The surface to be bound is crowded with charge: arginines and acidic side chains lie among a few leucines, across helix, strand and loop. A binder has to cover nonpolar patches without stranding a charge or burying an unpaired polar group. The target is a CMP/dCMP-type deaminase domain-containing protein from Actinomycetota, and the binder is a nanobody. All structures and binding outcomes here are computed, and none has been measured.

Target sequence: MRDVQRTTDWDEYFLNIARETARRSNCTRRQHGAVIVKNRRIRSTGYNGAPSGHPHCDEGACPRASSEAASGWGHDNCIAIHAEANAILYSAPEEREGASIYITGVPCFGCAKFIANSGIGEVVATGATYDDWDRVRRFLLDCDVRVRLL

Starting nanobody: QVQLQESGGGLVQAGGSLRLSCAASERTFRLYDMGWFRQGPGKEREFAAAIDYKGRRTYYADSVKGRFTISRDNDKNTVYLQMNSLKPDDTAVYYCAALNNLSEDYNRIFRSIDYWGQGTQVTVSS

A model of the two together, with the target as the first chain:
């Protein structure tokens, strides 16, 4: 008799780990996680949150919002470091070269720039896209970074 | 935007062979997984074959496995479908497609298609 066995797709496996990583986020608005994977091994993880040493987003006002001297009063100047940026920052360069980064949302343009210059070869993302996403995706492709949406 | 153009279709007798080609307009082609799909008369469009962006892994529908071979040449921005031992049931419009994601669960393949080609007719006479 054939056994029916649940098979976890490798992409779903690493995305689920990125989702679990997101649960550490102290952001009150959006919680995101990222994992860097090479040769089916996790090389780094990251979640979005205030920089190390700064009060958490759920504990106080963002001091960087008021530091813009320009007319950007009330600007959405969130101080949180994005999950994918943190994953890159806490990875060794050799460990991320040619790696895949799994992200619980599509990256913004700022994070796409970091990804493009980090040596990562592939973005695997899930979640809603946004109006400017096509431009960001093309930017990554032009930098020889694959983009896969699950 | 990637534009895809199929060629190589035509009329062939059962048991014969054809080779389809799909040329892509941009070098970003080399970052896409590619697939061949087909739509027979009165049928829904169905998956036939897929190949990852490096050409290392291939996947086939059960109905074509062992008879069709997908390959790609990234220097020419072209993907191929070699079709051998053709049957009348293989009669269809064949489409190439650029995939943003290819997994071992190819049931998800339709959700990953970014771009479709225009299609080329293959007719297999009995």

Residues are numbered sequentially along each chain, with no antibody scheme. Substitutions always refer to the nanobody, whose binding loops are CDR1, CDR2 and CDR3. The starting design is the current lead until another replaces it.

What happens with Y53K in CDR2 and D114E and Y115F in CDR3? The design underperforms badly in silico. In the current lead, Tyr53 rests against the target's Arg146, Asp114 forms a salt bridge with the target's Arg137, and Tyr115 makes no lasting contact. The variant cannot be placed reliably on the target. Lysine would bring a positive charge up to Arg146, a plausible source of trouble, but the three substitutions cannot be judged separately.

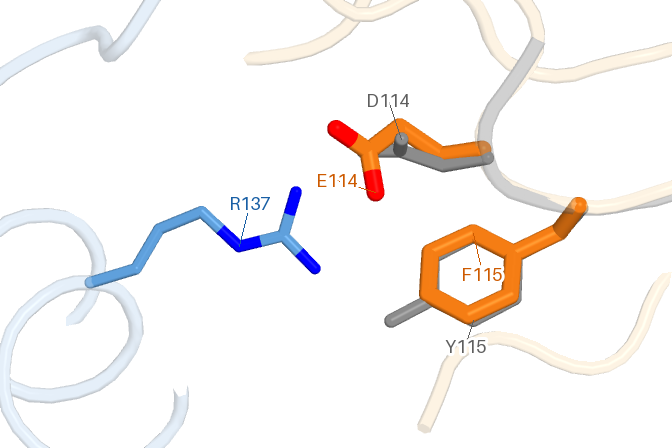
D114E and Y115F near the target's Arg137, with the variant laid onto the earlier pose, old side chains in gray, new ones in orange and target residues in blue. Throughout, dashed lines are the polar contacts of just the one model drawn; the text goes by what most predictions agree on, which may be fewer bonds.

How does the nanobody respond to R30Q in CDR1, Y53I and N100Q in CDR3? It is predicted to bind far more weakly. Arg30 normally pairs with the target's Asp144, Tyr53 covers Arg146, and Asn100 hydrogen-bonds to the backbone of the target's Leu149. No dependable complex emerges. Losing a charge, removing a ring and lengthening an amide could each contribute.

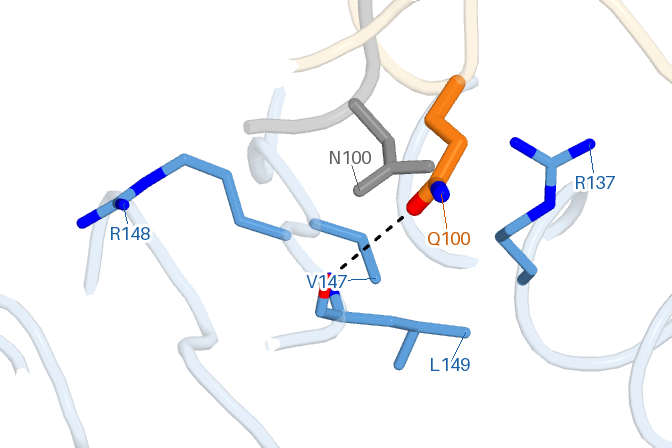
N100Q beside the target's Arg137, Val147, Arg148 and Leu149.

What about Y53W with I109M in CDR3? This design outperforms the current lead in silico and replaces it. Trp53 lies against the target's Arg146 as tyrosine did, while residue 109 has no persistent contact before or after. A broader ring may cover the arginine's flat, charged end better, although an indirect contribution from Met109 cannot be excluded.

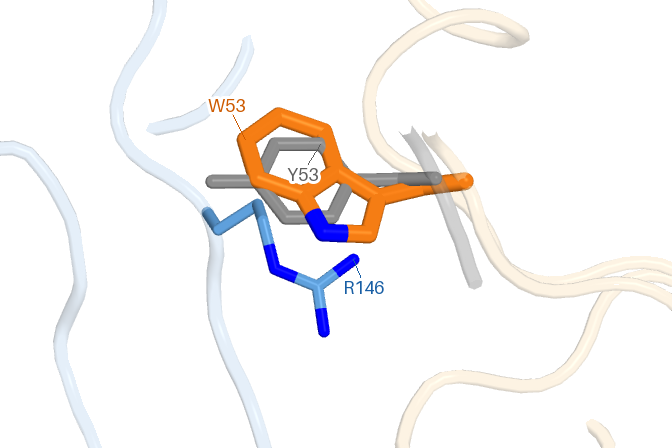
Y53W next to the target's Arg146.

Suppose CDR1 takes L31R and Y32W while CDR3 takes R108K: how does the design fare? Predicted binding is much weaker, and the pose becomes uncertain. In the current lead, Leu31 touches the target's Leu141 and Asp144 and makes a backbone hydrogen bond to Arg146. Tyr32 also leans on Leu141, and Arg108 has no stable partner in this model. Arginine at 31 would put a charge on a nonpolar patch near Arg146, which makes it a suspect, though an unproven one.

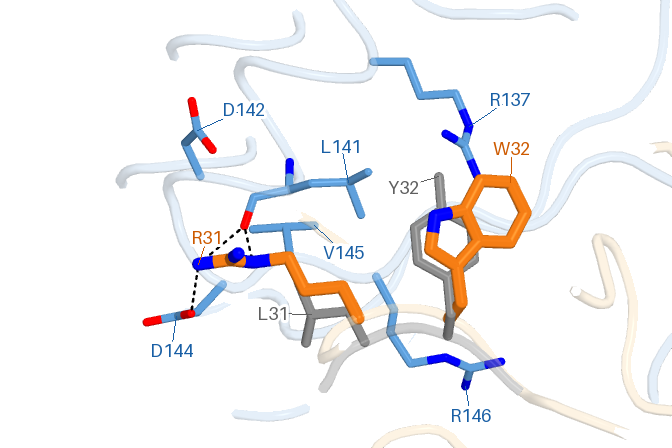
L31R and Y32W with the target's Arg137, Leu141, Asp144 and Arg146.

Where does combining W53Y with N100Y lead? The result underperforms in silico. Tyr53 keeps the contact with the target's Arg146. Tyr100 lies against the target's Arg148 and Leu149, but the hydrogen bond from Asn100 to the Leu149 backbone is gone. Added packing may be poor compensation for a well-placed polar bond, though the smaller ring at 53 could also account for the decline.

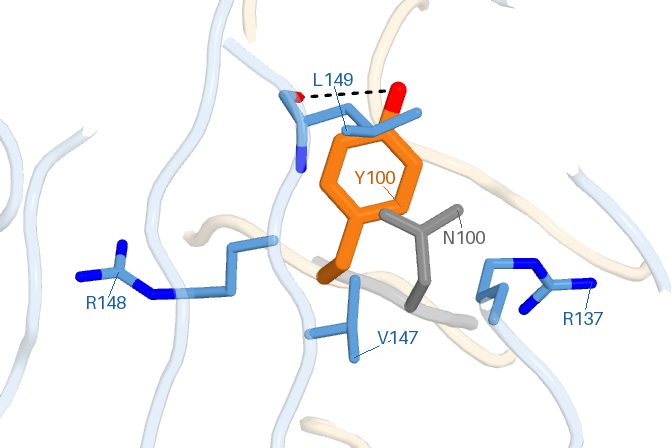
N100Y alongside the target's Arg137, Val147, Arg148 and Leu149.

And if W53Y comes with N100W and N101L in CDR3? The nanobody is expected to bind far more weakly, and no trustworthy pose is found. Besides shrinking the ring over Arg146, this removes the Asn100 amide that bonds to Leu149 and replaces Asn101, which hydrogen-bonds to the target's Arg148 and touches its Leu150. Two bulkier side chains may crowd the target's strand, but without a pose that remains conjecture.

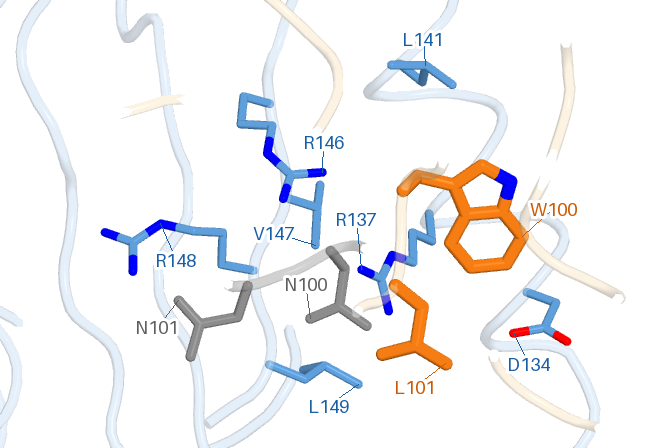
N100W and N101L among target residues including Arg137, Arg146, Arg148 and Leu149.

What is the effect of Y32E together with R108K? In silico, the pair underperforms the current lead. Glu32 gives up tyrosine's contact with the target's Leu141 for a salt bridge with Arg137, and Lys108 finds the target's Glu12, where arginine had no steady partner. Elsewhere, Asn101 loses its hydrogen bond to Arg148. Exposed ion pairs compete with water, so the new ones may be worth less than the contacts surrendered.

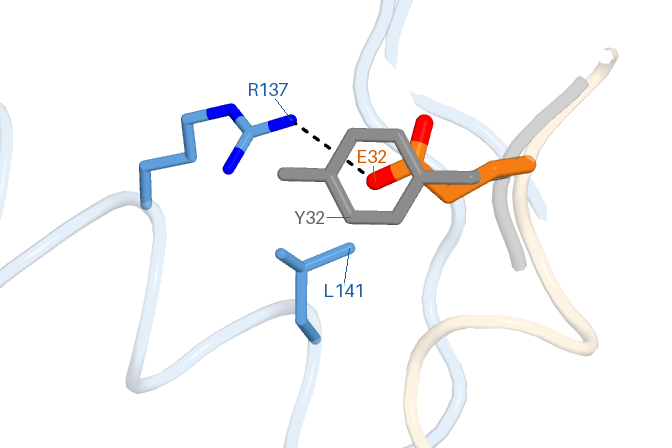
Y32E with the target's Arg137 and Leu141.

How do W53Y and N101T compare with the current lead? Predicted binding is about the same, so the lead stands. Tyr53 still meets Arg146. Thr101 only grazes the target's Asp11, Arg148 and Leu150, without asparagine's hydrogen bond, while Asn100 gains a backbone hydrogen bond to Arg148. In CDR1, Arg27 loses its salt bridge with the target's Asp144. Gains and losses may cancel, and the Asn101 side chain looks dispensable.

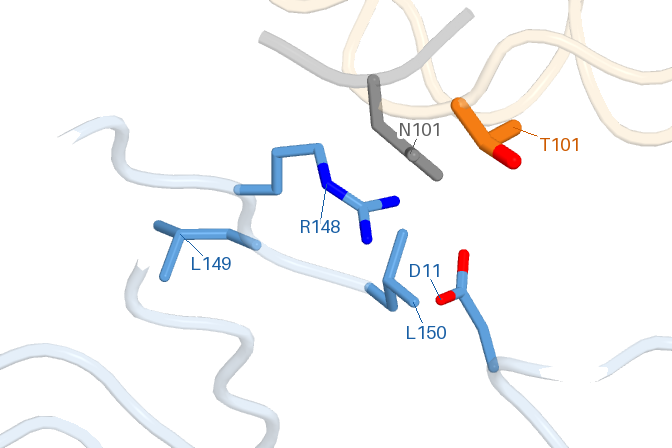
N101T near the target's Asp11, Arg148, Leu149 and Leu150.

What follows from W53Y, N101D and, also in CDR3, N107L? This design is predicted to bind more weakly. Asp101 forms a salt bridge with Arg148 and keeps the Leu150 contact, but it also sits close to the target's negatively charged Asp11. Tyr53 stays on Arg146, residue 107 has no regular contact in either form, and Tyr32 slips off Leu141. Repulsion from Asp11 may offset the new attraction, although the other substitutions cloud the comparison.

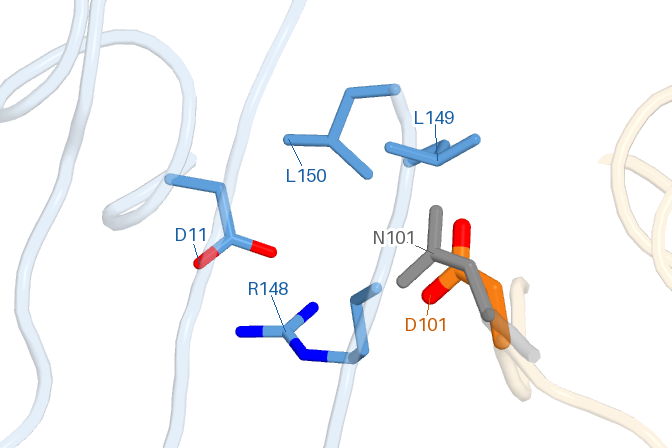
N101D with the target's Asp11, Arg148, Leu149 and Leu150.

What do E26Q and L31E in CDR1 do alongside W53Y? They underperform by a wide margin in silico, leaving no credible pose. Glu26 pairs with the target's Arg138 in the current lead, and glutamine removes its charge. Glu31 would bring an acid to Leu141 and the like-charged Asp144, while the ring over Arg146 shrinks. Charges of either sign at 31 now accompany large losses, suggesting a need for a nonpolar side chain, though neither is tested alone.

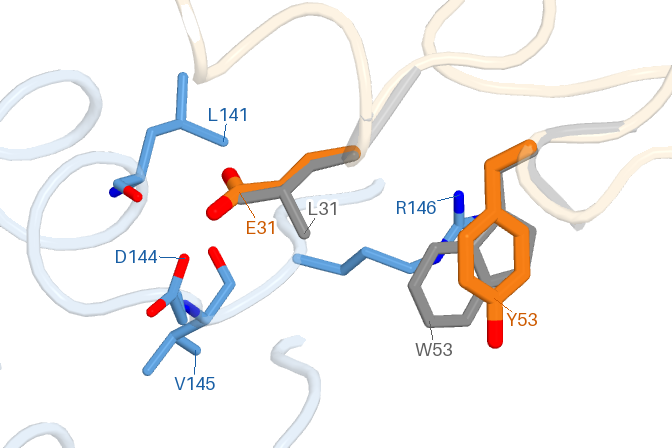
L31E and W53Y, laid onto the earlier pose, with the target's Leu141, Asp144, Val145 and Arg146.

How does CDR3 take N101V and F110L? The design is predicted to bind more tightly and becomes the current lead. Val101 merely brushes Arg148 and Leu150, giving up asparagine's hydrogen bond, and residue 110 has no sustained contact either way. Asn100 gains the backbone hydrogen bond to Arg148, while Asp114 loses its salt bridge with Arg137. Since threonine at 101 accompanies the same backbone bond, a small branched side chain may help the loop settle against the strand. Leu110 could share the credit.

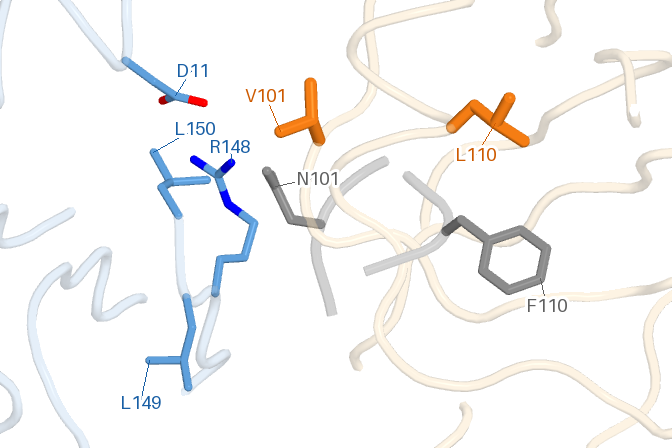
N101V beside the target's Asp11, Arg148, Leu149 and Leu150.

What comes of R108M and D114T, both in CDR3? Computed binding is far weaker, with no reliable placement on the target. In this lead, Arg108 lies against the target's Asp9 and forms a salt bridge with it, whereas Asp114 only skims Arg137. Methionine cannot supply that ion pair, and threonine removes the acid near Arg137, so lost charge complementarity is a reasonable explanation.

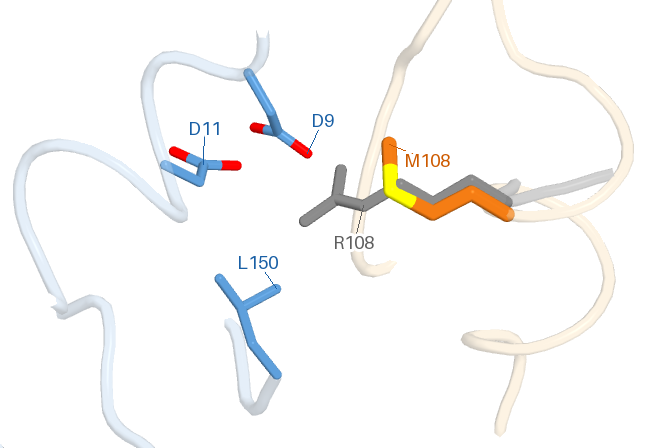
R108M, laid onto the earlier pose, near the target's Asp9, Asp11 and Leu150.

What of T28S and M34L in CDR1, with I113V in CDR3? Together they outperform the current lead in silico and are carried forward. Ser28 touches the target's Leu141 as threonine did, and residues 34 and 113 make no consistent contact before or after. Elsewhere, Asn100 now packs against Arg148, and Asp114 regains its salt bridge with Arg137. The substituted residues' own contacts do not explain the gain, which may come from subtle loop adjustments.

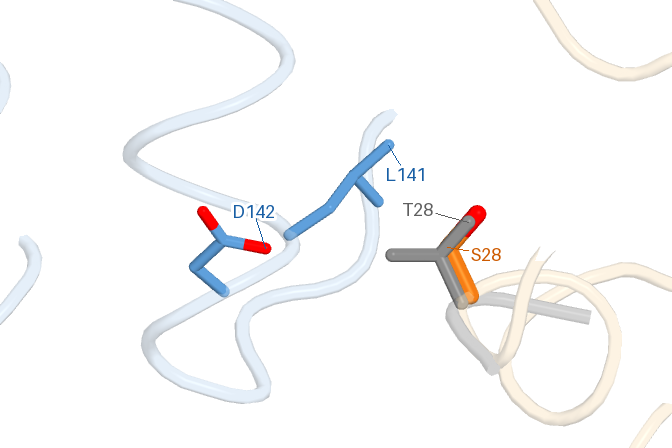
T28S next to the target's Leu141 and Asp142.

How does the design behave with Y32W and D114E? It performs on a par with the current lead in silico, and the lead is kept. Tyr32 lightly touches the target's Arg137, Leu141 and Arg146, and Trp32 is equally marginal against Leu141, Arg146 and Val147. Glu114 preserves the salt bridge with Arg137. Both substitutions are tolerated here, which suggests that the earlier large losses involving them owe more to their companions.

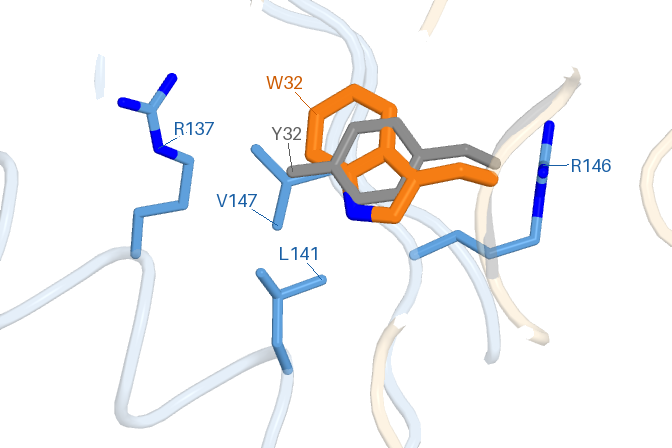
Y32W with the target's Arg137, Leu141, Arg146 and Val147.

What results from R30Q paired with D114A? The design is predicted to bind much more weakly. Arg30's salt bridge with the target's Asp144 disappears, as does Asp114's with Arg137, and neither replacement holds any contact. Unlike the swap in Y32E, these losses bring nothing in return. The charges appear to matter, though their individual shares are unknown.

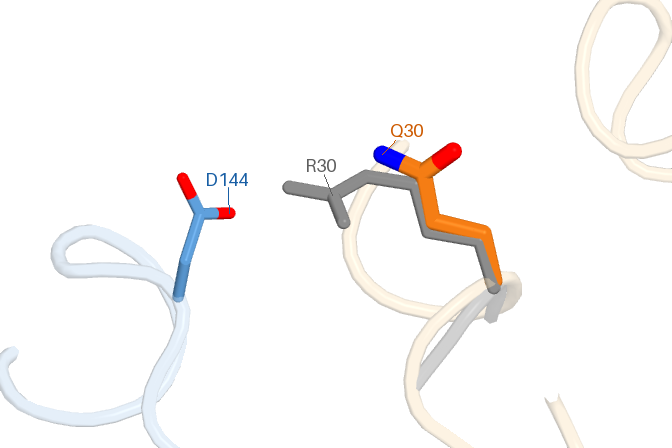
R30Q near the target's Asp144.

The best design overall carries T28S, M34L, Y53W, N101V, I109M, F110L and I113V. It far outperforms the starting nanobody in silico, and its interface is modelled with confidence.

Final nanobody: QVQLQESGGGLVQAGGSLRLSCAASERSFRLYDLGWFRQGPGKEREFAAAIDWKGRRTYYADSVKGRFTISRDNDKNTVYLQMNSLKPDDTAVYYCAALNVLSEDYNRMLRSVDYWGQGTQVTVSS

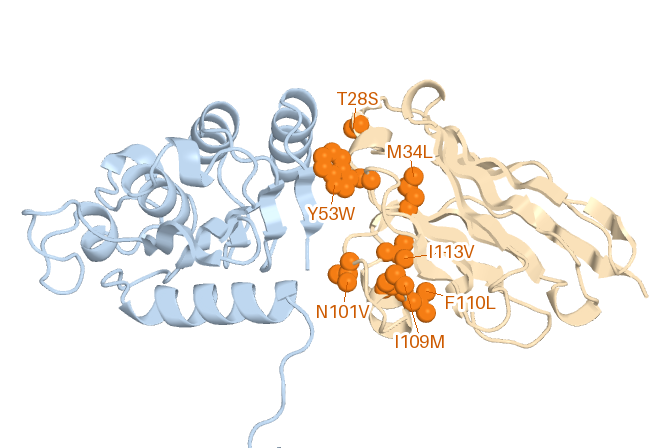
The final complex, with the target in pale blue, the nanobody in pale orange and side chains that differ from the start as orange spheres.

For this target, the predictions favor a nonpolar contact ringed by matched charges. The binder's Leu31 and a small residue at 28 cover the target's Leu141, with a loosely held aromatic nearby at 32. The target's Arg146 takes a backbone hydrogen bond from Leu31, a salt bridge from Asp33 and an aromatic ring at 53, probably best as tryptophan. Asn100 holds the target's strand at Arg148 and Leu149, with a small, uncharged neighbor such as valine at 101. Around these, binder arginines at 27 and 30 meet the target's Asp144, Arg108 meets its Asp9, and either acid at 114 meets its Arg137, where the binder's Tyr115 also rests.

The predictions disfavor a charge at 31, a nonaromatic residue at 53, a larger side chain at 100, an acid at 32 or 101, and neutral replacements at 30, 108 and 114. Each of these is inferred from substitutions made in combination, so the overall pattern is firmer than the verdict on any one position.